# A nanobody against an archaeal putative adenylate kinase

The target, a putative adenylate kinase from Archaea: MFEGMIVICGTPGTGKTTLGRMLERENYEVIHLTDFVKSKKLYTCYDEEFGSYVIDEERMVENLLAKREKVEKPGKPLIVEGIGATLLPKKTVHLCIILTCDPAIIEKRLKGKGYPRMKIERNIEAENLSVILGDALEKFGEEQCVQIDTTDLTKEDLLEKVKKLIRRHLKT

The starting nanobody: EVKLVESGGGLVQPGGSLRLSCAASGSLVSELRMGWYRQTPGKQRDLVADIRPSGSINYGDSVKGRFTISRDNTKNTVYLQMNSLKPEDTAVYYCYGYRLGVGIYWGQGTQVTVSS

A model of the two together, with the target as the first chain:
């Protein structure tokens, strides 16, 4: 029996949200943390300088685990995509997938999304310093983490790679 | 608004010690990954040390055994004790804080110069 959630994290612009949507279209149950936090108002404030909501970590985790209890089905793992997924208790996560990407590609994507320049620079700095990867490895350990460099992958290549990982873990 | 203010930099002889402080406002240091990077002119910033909300600590290879990071939640301050300083440690030291979902906050930097 599969036990635990699958988390997909990465710096904004690495492809995590696109992957989550594609998995959703493939009938996986997916929670998109950015939307989840906003719709349930799981933030303490809005950072005007960075144009970002400051996640209320305790409330976010409580609400997400409550939603998991309502939606999780045998054989159908709940997938959580978003950089806040590293806040989940280690015991609730079966597999953590960390997307990384060339910072130059991330910069281009974030500009195309209309991010303020300071927010772009902060995310590029975070990717250059491997902040998200480091958080995931520290939280979940190397044995529960799989890093995927998306620099040279099409979104279809990425999807197939992730589906194979998920199927492999479902059989164990 | 999160604000980070460094202090404690200065000029010191090789083999000497300095203690850097980073006082935070607008957030609790216990809720951020807090630490220091350092930068010499023309080079990228290098990790010196950081401490995570969990209390887990990471050091850059060049400072292991010589530098100690600590956190005082009651003073909302993070400290870097720098011992056995070398000329190679000369740099601008930047306090940083990282909040998941928002990004990195930087202090203004404090100069550390190790010279005889």
């Amino acid at each position: 029996m599969f036990e635990g959630m699958i988390v997909i994290c990465g710096t904004p612009g690495t492809g995590k949200t696109t992957l989550g949507r594609m998995l959703e279209r493939e009938n996986y149950e997916v929670i998109h943390l950015t939307d989840f936090v906003k719709s349930k108002k799981l933030y303490t404030c809005y950072d005007e300088e960075f144009g970002s909501y400051v996640i209320d970590e305790e409330r976010m985790v409580e609400n997400l685990l409550a939603k998991r209890e309502k939606v999780e089905k045998p054989g159908k793992p709940l997938i959580v995509e978003g950089i806040g997924a590293t806040l989940l208790p280690k015991k609730t996560v079966h597999l953590c997938i960390i997307l990384t990407c060339d910072p130059a590609i991330i910069e281009k994507r974030l500009k195309g999304k209309g991010y303020p320049r300071m927010k772009i620079e902060r995310n590029i700095e975070a990717e250059n310093l491997s902040v998200i990867l480091g958080d995931a490895l520290e939280k979940f350990g190397e044995e529960q983490c799989v890093q995927i460099d998306t620099t040279d992958l099409t979104k279809e290549d990425l999807l197939e790679k992730v589906k194979k990982l998920i199927r492999r873990h479902l059989k164990t | 608004e999160v604000k980070l203010v460094e202090s404690g930099g200065g000029l010191v002889q090789p083999g000497g010690s300095l203690r850097l402080s980073c006082a935070a406002s607008g957030s609790l240091v216990s809720e951020l990954r807090m630490g220091w990077y350092r930068q010499t002119p023309g080079k990228q910033r290098d990790l010196v040390a950081d401490i995570r909300p969990s209390g887990s600590i990471n050091y850059g290879d060049s400072v292991k055994g010589r530098f100690t990071i600590s956190r005082d939640n009651t003073k909302n301050t993070v400290y870097l004790q720098m011992n056995s300083l070398k000329p190679e440690d000369t740099a601008v030291y930047y306090c940083y804080g990282y909040r998941l979902g928002v990004g990195i906050y930087w202090g203004q930097g404090t100069q550390v110069t190790v010279s005889s």

The site combined a helical stretch of the target, from Arg122 to Glu138, with a neighbouring patch around Asp47, Phe50 and Val54. The nanobody's CDR3 reached both, as well as target Ile83 and Leu87. Framework Tyr37 and Trp106 rested on target Leu129, while Arg33 in CDR1 and Arg52 in CDR2 formed salt bridges with target Asp135.

Residues are numbered sequentially along each chain, not by an antibody scheme, and "the parent" means the best design at the time. Every structure here, and every gain, loss or tie, was computed rather than measured.

## 1. Positions 98 and 102

With histidine in place of Tyr98 and threonine in place of Val102, the variant was a weaker predicted binder than the parent. In CDR3, Tyr98 had lain against target Val131, and Val102 against target Phe50 and Val54. Both substitutions brought more polar groups to greasy surfaces, a plausible cost, but the variant could not be placed reliably and neither can be blamed alone.

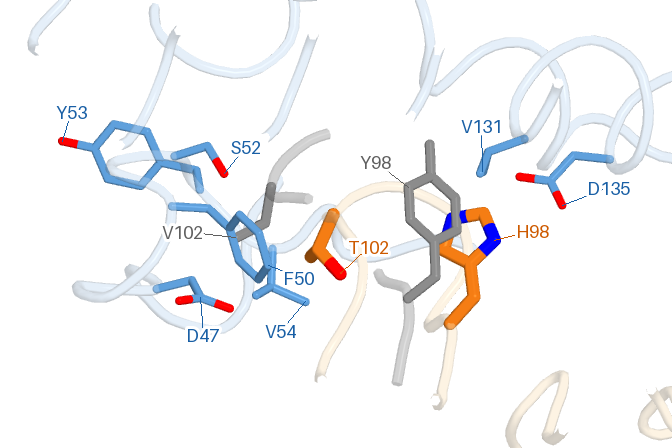
Histidine in place of Tyr98 and threonine in place of Val102 near target Val131, Phe50 and Val54, with old side chains gray, new ones orange and target residues blue. Only one of the repeated predictions is pictured each time, with dashes for its possible hydrogen bonds; the text goes by what most predictions agree on, which may be fewer bonds.

## 2. Position 100

Isoleucine in place of Leu100 brought a gain in predicted binding. The leucine had touched target Ile83, Gly84 and Leu87. The isoleucine kept the latter two and reached Asp135, while binder Ile104 picked up target Val131. Moving the branch point preserved the hydrophobic character and may have seated CDR3 better. This variant became the parent.

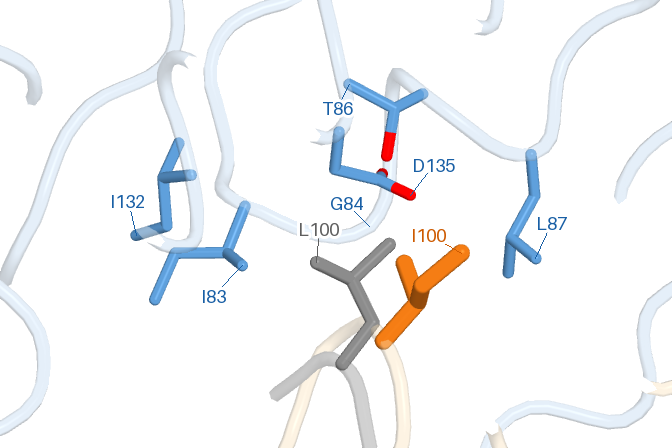
Isoleucine in place of Leu100, with target Ile83, Gly84, Leu87 and Asp135.

## 3. Positions 98 and 105

Given aspartate in place of Tyr98 and isoleucine in place of Tyr105, the nanobody ended up a much weaker predicted binder. Tyr105, also in CDR3, had hydrogen-bonded to target Asp47 and leaned on Phe50, and isoleucine has neither hydroxyl nor ring. Aspartate, meanwhile, would put a charge against target Val131. Either could explain why no dependable complex emerged.

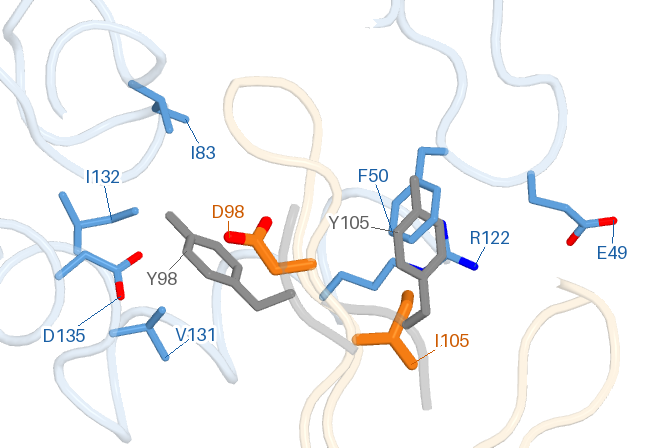
Isoleucine in place of Tyr105 and aspartate in place of Tyr98, with target Phe50, Arg122 and Val131.

## 4. Positions 52 and 105

The variant with asparagine in place of Arg52 and threonine in place of Tyr105 was expected to bind far less tightly than the parent. Arg52 had by now paired with target Glu138, a salt bridge that neutral asparagine cannot make. Threonine was probably too short to cover target Asp47 and Phe50. The variant's position was uncertain, and the two effects could not be separated.

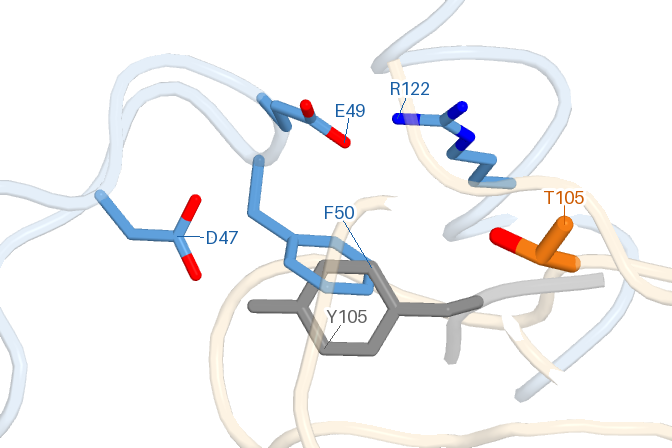
Threonine in place of Tyr105, with target Asp47, Glu49, Phe50 and Arg122.

## 5. Position 100

Asparagine in place of Ile100 sharply weakened predicted affinity. No trustworthy binding mode remained. Asparagine is close to isoleucine in size, so the likely trouble was polarity: an amide beside target Gly84 and Leu87 would shed water with little in return.

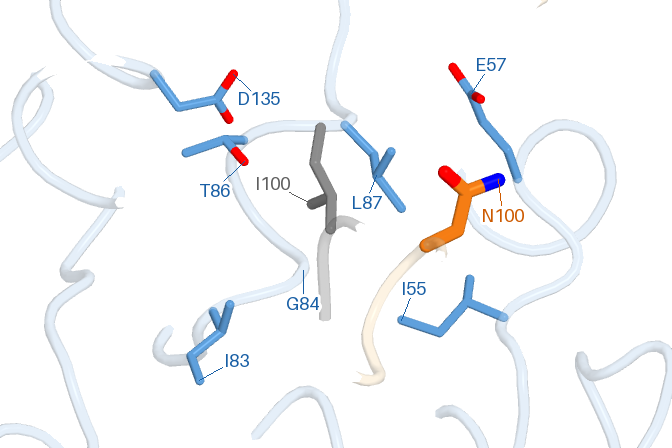
Asparagine in place of Ile100, with target Gly84, Leu87 and Asp135.

## 6. Position 105

Next came histidine in place of Tyr105, and predicted binding held about level. The histidine gave up target Asp47 but stayed on Phe50 and hydrogen-bonded to Arg122. The nanobody shifted, so that its Glu1 formed a salt bridge with target Arg122 while Ile100 left target Gly84 and Leu87. A different polar ring apparently served, with gains and losses cancelling. The parent was kept.

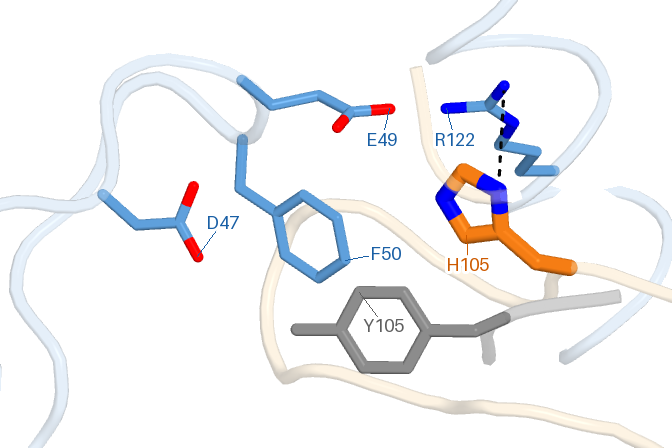
Histidine in place of Tyr105, with target Asp47, Phe50 and Arg122.

## 7. Position 102

With lysine in place of Val102, the variant was a far weaker binder in the prediction. The valine had nestled among target Asp47, Phe50, Ser52 and Val54. Although Asp47 offered an opposite charge, lysine was probably too long and polar for this partly hydrophobic niche, and the model found no convincing fit.

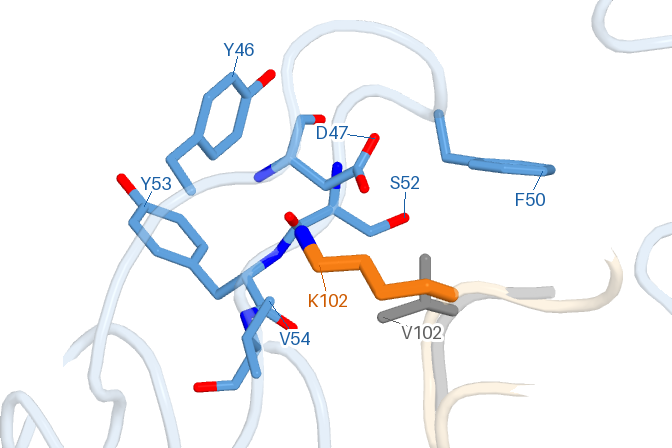
Lysine in place of Val102, laid onto the parent's pose, with target Asp47, Phe50, Ser52 and Val54.

## 8. Positions 56 and 99

Tyrosine in place of both Ser56 and Arg99 produced a large gain in computed binding. In CDR2, Ser56 had made no lasting contact, whereas Tyr56 hydrogen-bonded to target Glu138. In CDR3, Arg99 had rested only on target Val54; Tyr99 added Phe50 and a hydrogen bond to the Ile55 backbone. The nanobody shifted, bringing its Ser27 to target Asp47 and Glu49 and drawing Ile100 off target Leu87. Each tyrosine may have helped by carrying a hydroxyl out to a partner, and both were carried forward.

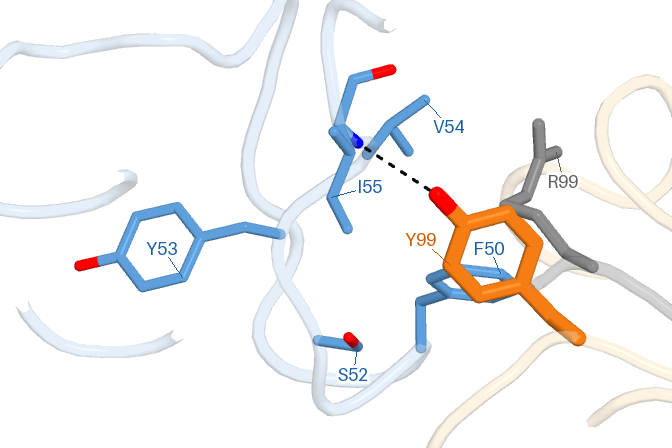
Tyrosine in place of Arg99, with target Phe50, Val54 and Ile55.

## 9. Positions 101 and 104

With glutamine in place of Gly101 and leucine in place of Ile104, the nanobody came out a much poorer predicted binder. These CDR3 residues had held the target helix through backbone hydrogen bonds, Gly101 to Asn123 and Ile104 to Arg122, with the isoleucine side chain on target Glu125 and Ala126. Added bulk or altered branching may have disturbed that fit, but no reliable structure was available to check.

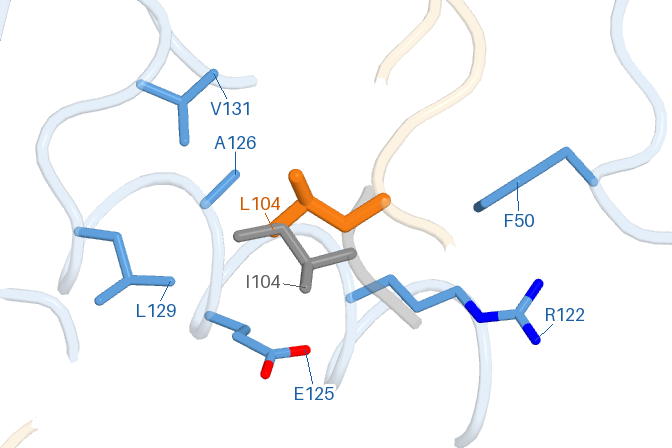
Leucine in place of Ile104, with target Arg122, Glu125 and Ala126.

## 10. Position 99

The variant with histidine in place of Tyr99 was predicted to bind far more weakly than the parent. It did not settle into a credible complex. The smaller, more polar ring presumably could not both cover target Phe50 and Val54 and reach the Ile55 backbone.

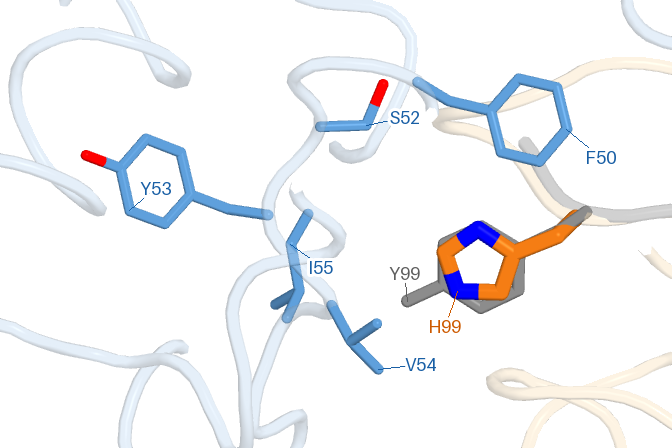
Histidine in place of Tyr99, with target Phe50, Val54 and Ile55.

## 11. Positions 99 and 104

Arginine in place of Tyr99, together with valine in place of Ile104, greatly reduced predicted affinity. The docking was too uncertain to read. Valine would offer less surface to target Glu125 and Ala126, and arginine would remove the ring from target Phe50. Earlier parents had accommodated Arg99, however, so it need not explain the whole loss.

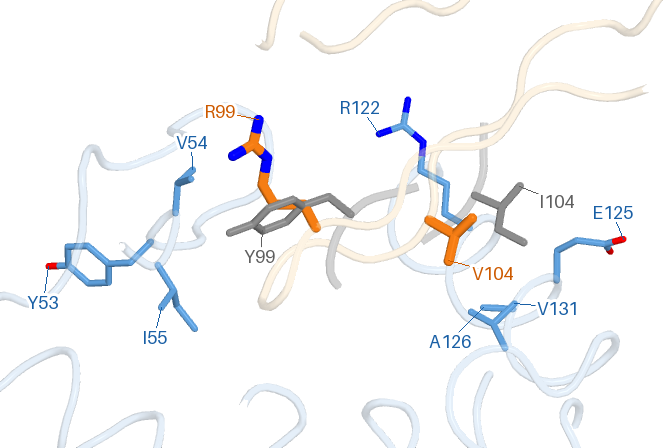
Valine in place of Ile104 and arginine in place of Tyr99, with target Val54, Ile55, Glu125 and Ala126.

## 12. Positions 101 and 104

For alanine in place of Gly101 and proline in place of Ile104, modelled binding worsened greatly. The backbone hydrogen bond at 101 moved from target Asn123 to Ser52. Proline, which has no backbone NH, still touched target Arg122 but lost the hydrogen bond to it and the contacts with Glu125 and Ala126. Binder Ser27 also left target Asp47 and Glu49. A loosened grip on the helix seems likely, though neither substitution was tested alone.

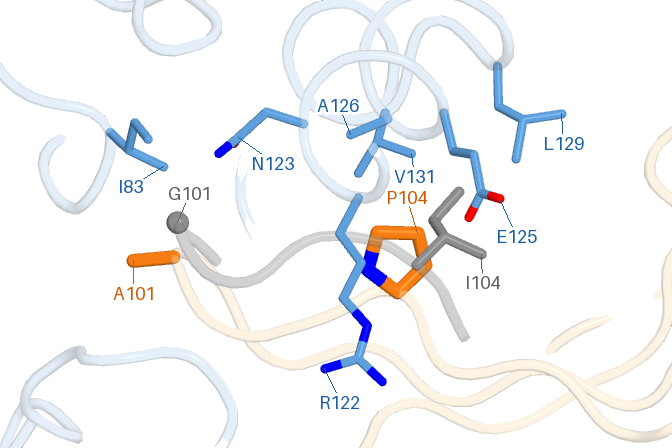
Proline in place of Ile104 and alanine in place of Gly101, with target Arg122, Asn123, Glu125 and Ala126.

## 13. Positions 58 and 101

With arginine in place of Asn58 and aspartate in place of Gly101, the variant was a stronger predicted binder than the parent. In CDR2, Asn58's hydrogen bond to target Glu138 gave way to salt bridges with Asp135 and Glu138. Asp101 kept the backbone bond to target Asn123 and added a salt bridge with Lys119, a hydrogen bond to Ser52 and contact with Ile83. Position 101 therefore had room for a side chain. Each new charge met an opposite one, which probably helped, and the pair entered the parent together.

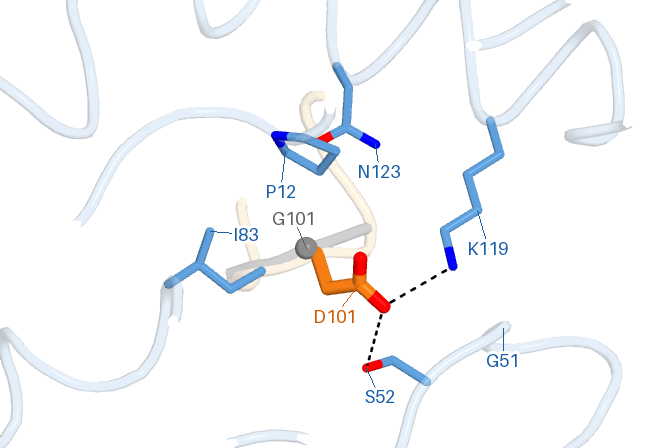
Aspartate in place of Gly101, with target Ser52, Ile83, Lys119 and Asn123.

## 14. Position 31

Phenylalanine in place of Glu31 left the nanobody a stronger predicted binder. The CDR1 glutamate had touched target Val54, yet the phenylalanine made no consistent contact, so direct interactions do not explain the gain. Elsewhere, binder Arg52 gained hydrogen bonds to target Thr86, while Tyr56 lost its bond to target Glu138 and Arg58 its bridge to target Asp135. The effect may have been indirect, and the substitution was kept.

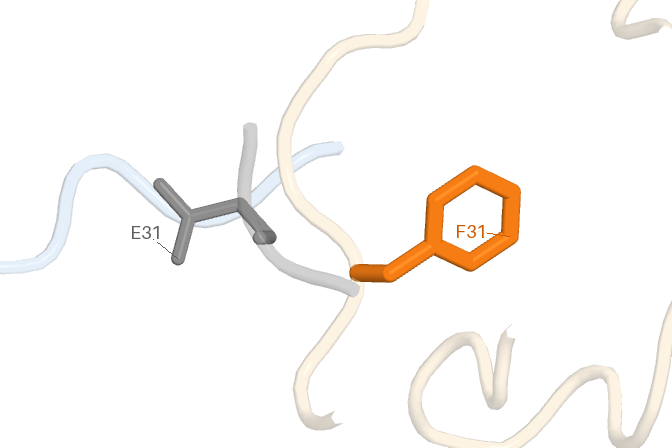
Phenylalanine in place of Glu31, with the old binder laid onto the new pose and no target residue close enough to draw.

## 15. Positions 53 and 54

The variant with phenylalanine in place of Pro53 and aspartate in place of Ser54 was expected to bind less tightly than the parent. Neither original CDR2 residue had engaged the target steadily. Phe53 reached target Glu57 and Leu87, and Asp54 paired with target Lys139. However, binder Ile104 lost its backbone bond to target Arg122, and Arg58 left target Gly134. The new contacts may have come at the expense of established ones, and the parent stood.

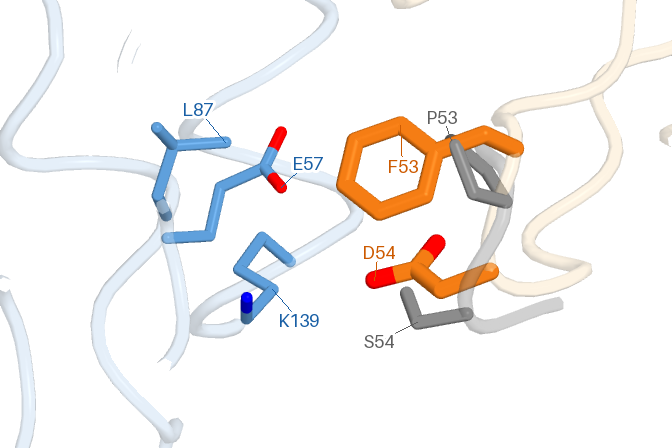
Phenylalanine in place of Pro53 and aspartate in place of Ser54, with target Glu57, Leu87 and Lys139.

## The resulting design

Variant 14 was the best overall, with Phe31, Tyr56, Arg58, Tyr99, Ile100 and Asp101. It was predicted to bind far better than the starting nanobody, through a confidently modelled interface.

Its sequence: EVKLVESGGGLVQPGGSLRLSCAASGSLVSFLRMGWYRQTPGKQRDLVADIRPSGYIRYGDSVKGRFTISRDNTKNTVYLQMNSLKPEDTAVYYCYGYYIDVGIYWGQGTQVTVSS

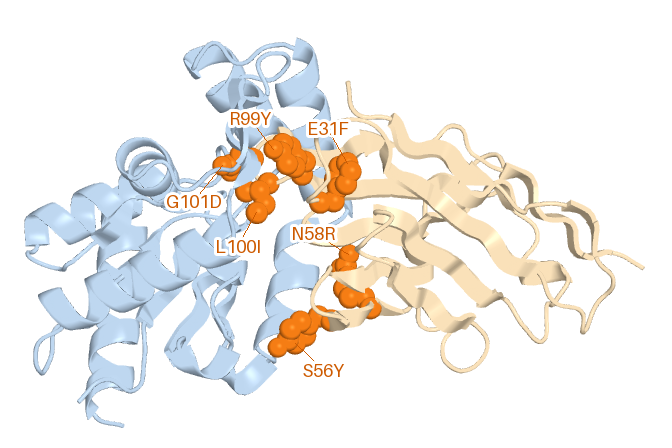
The whole final complex, with the target pale blue, the binder pale orange and side chains that differ from the start as orange spheres.

## What the target wants

The predictions favored a largely hydrophobic CDR3: Tyr98 on target Val131, isoleucine at 100 near target Ile83, a compact Val102 on target Phe50, and tyrosine or histidine at 105. Backbone hydrogen bonds from 101, 102 and 104 held target Asn123 and Arg122, and every variant that replaced Ile104 fared much worse, though always with a second substitution. Framework Tyr37 and Trp106 covered target Leu129.

Around target Asp135 and Glu138, the models favored arginines at 33, 52 and 58, with Tyr56 alongside. Tyr99, Phe31 and Asp101 also belonged to the preferred design, although their side chains made no steady contacts in the final model.

The predictions argued against asparagine at 100, lysine at 102 and histidine at 99, each tested alone, and more tentatively against bulk and charge at 53 and 54, where added contacts came with weaker modelled binding.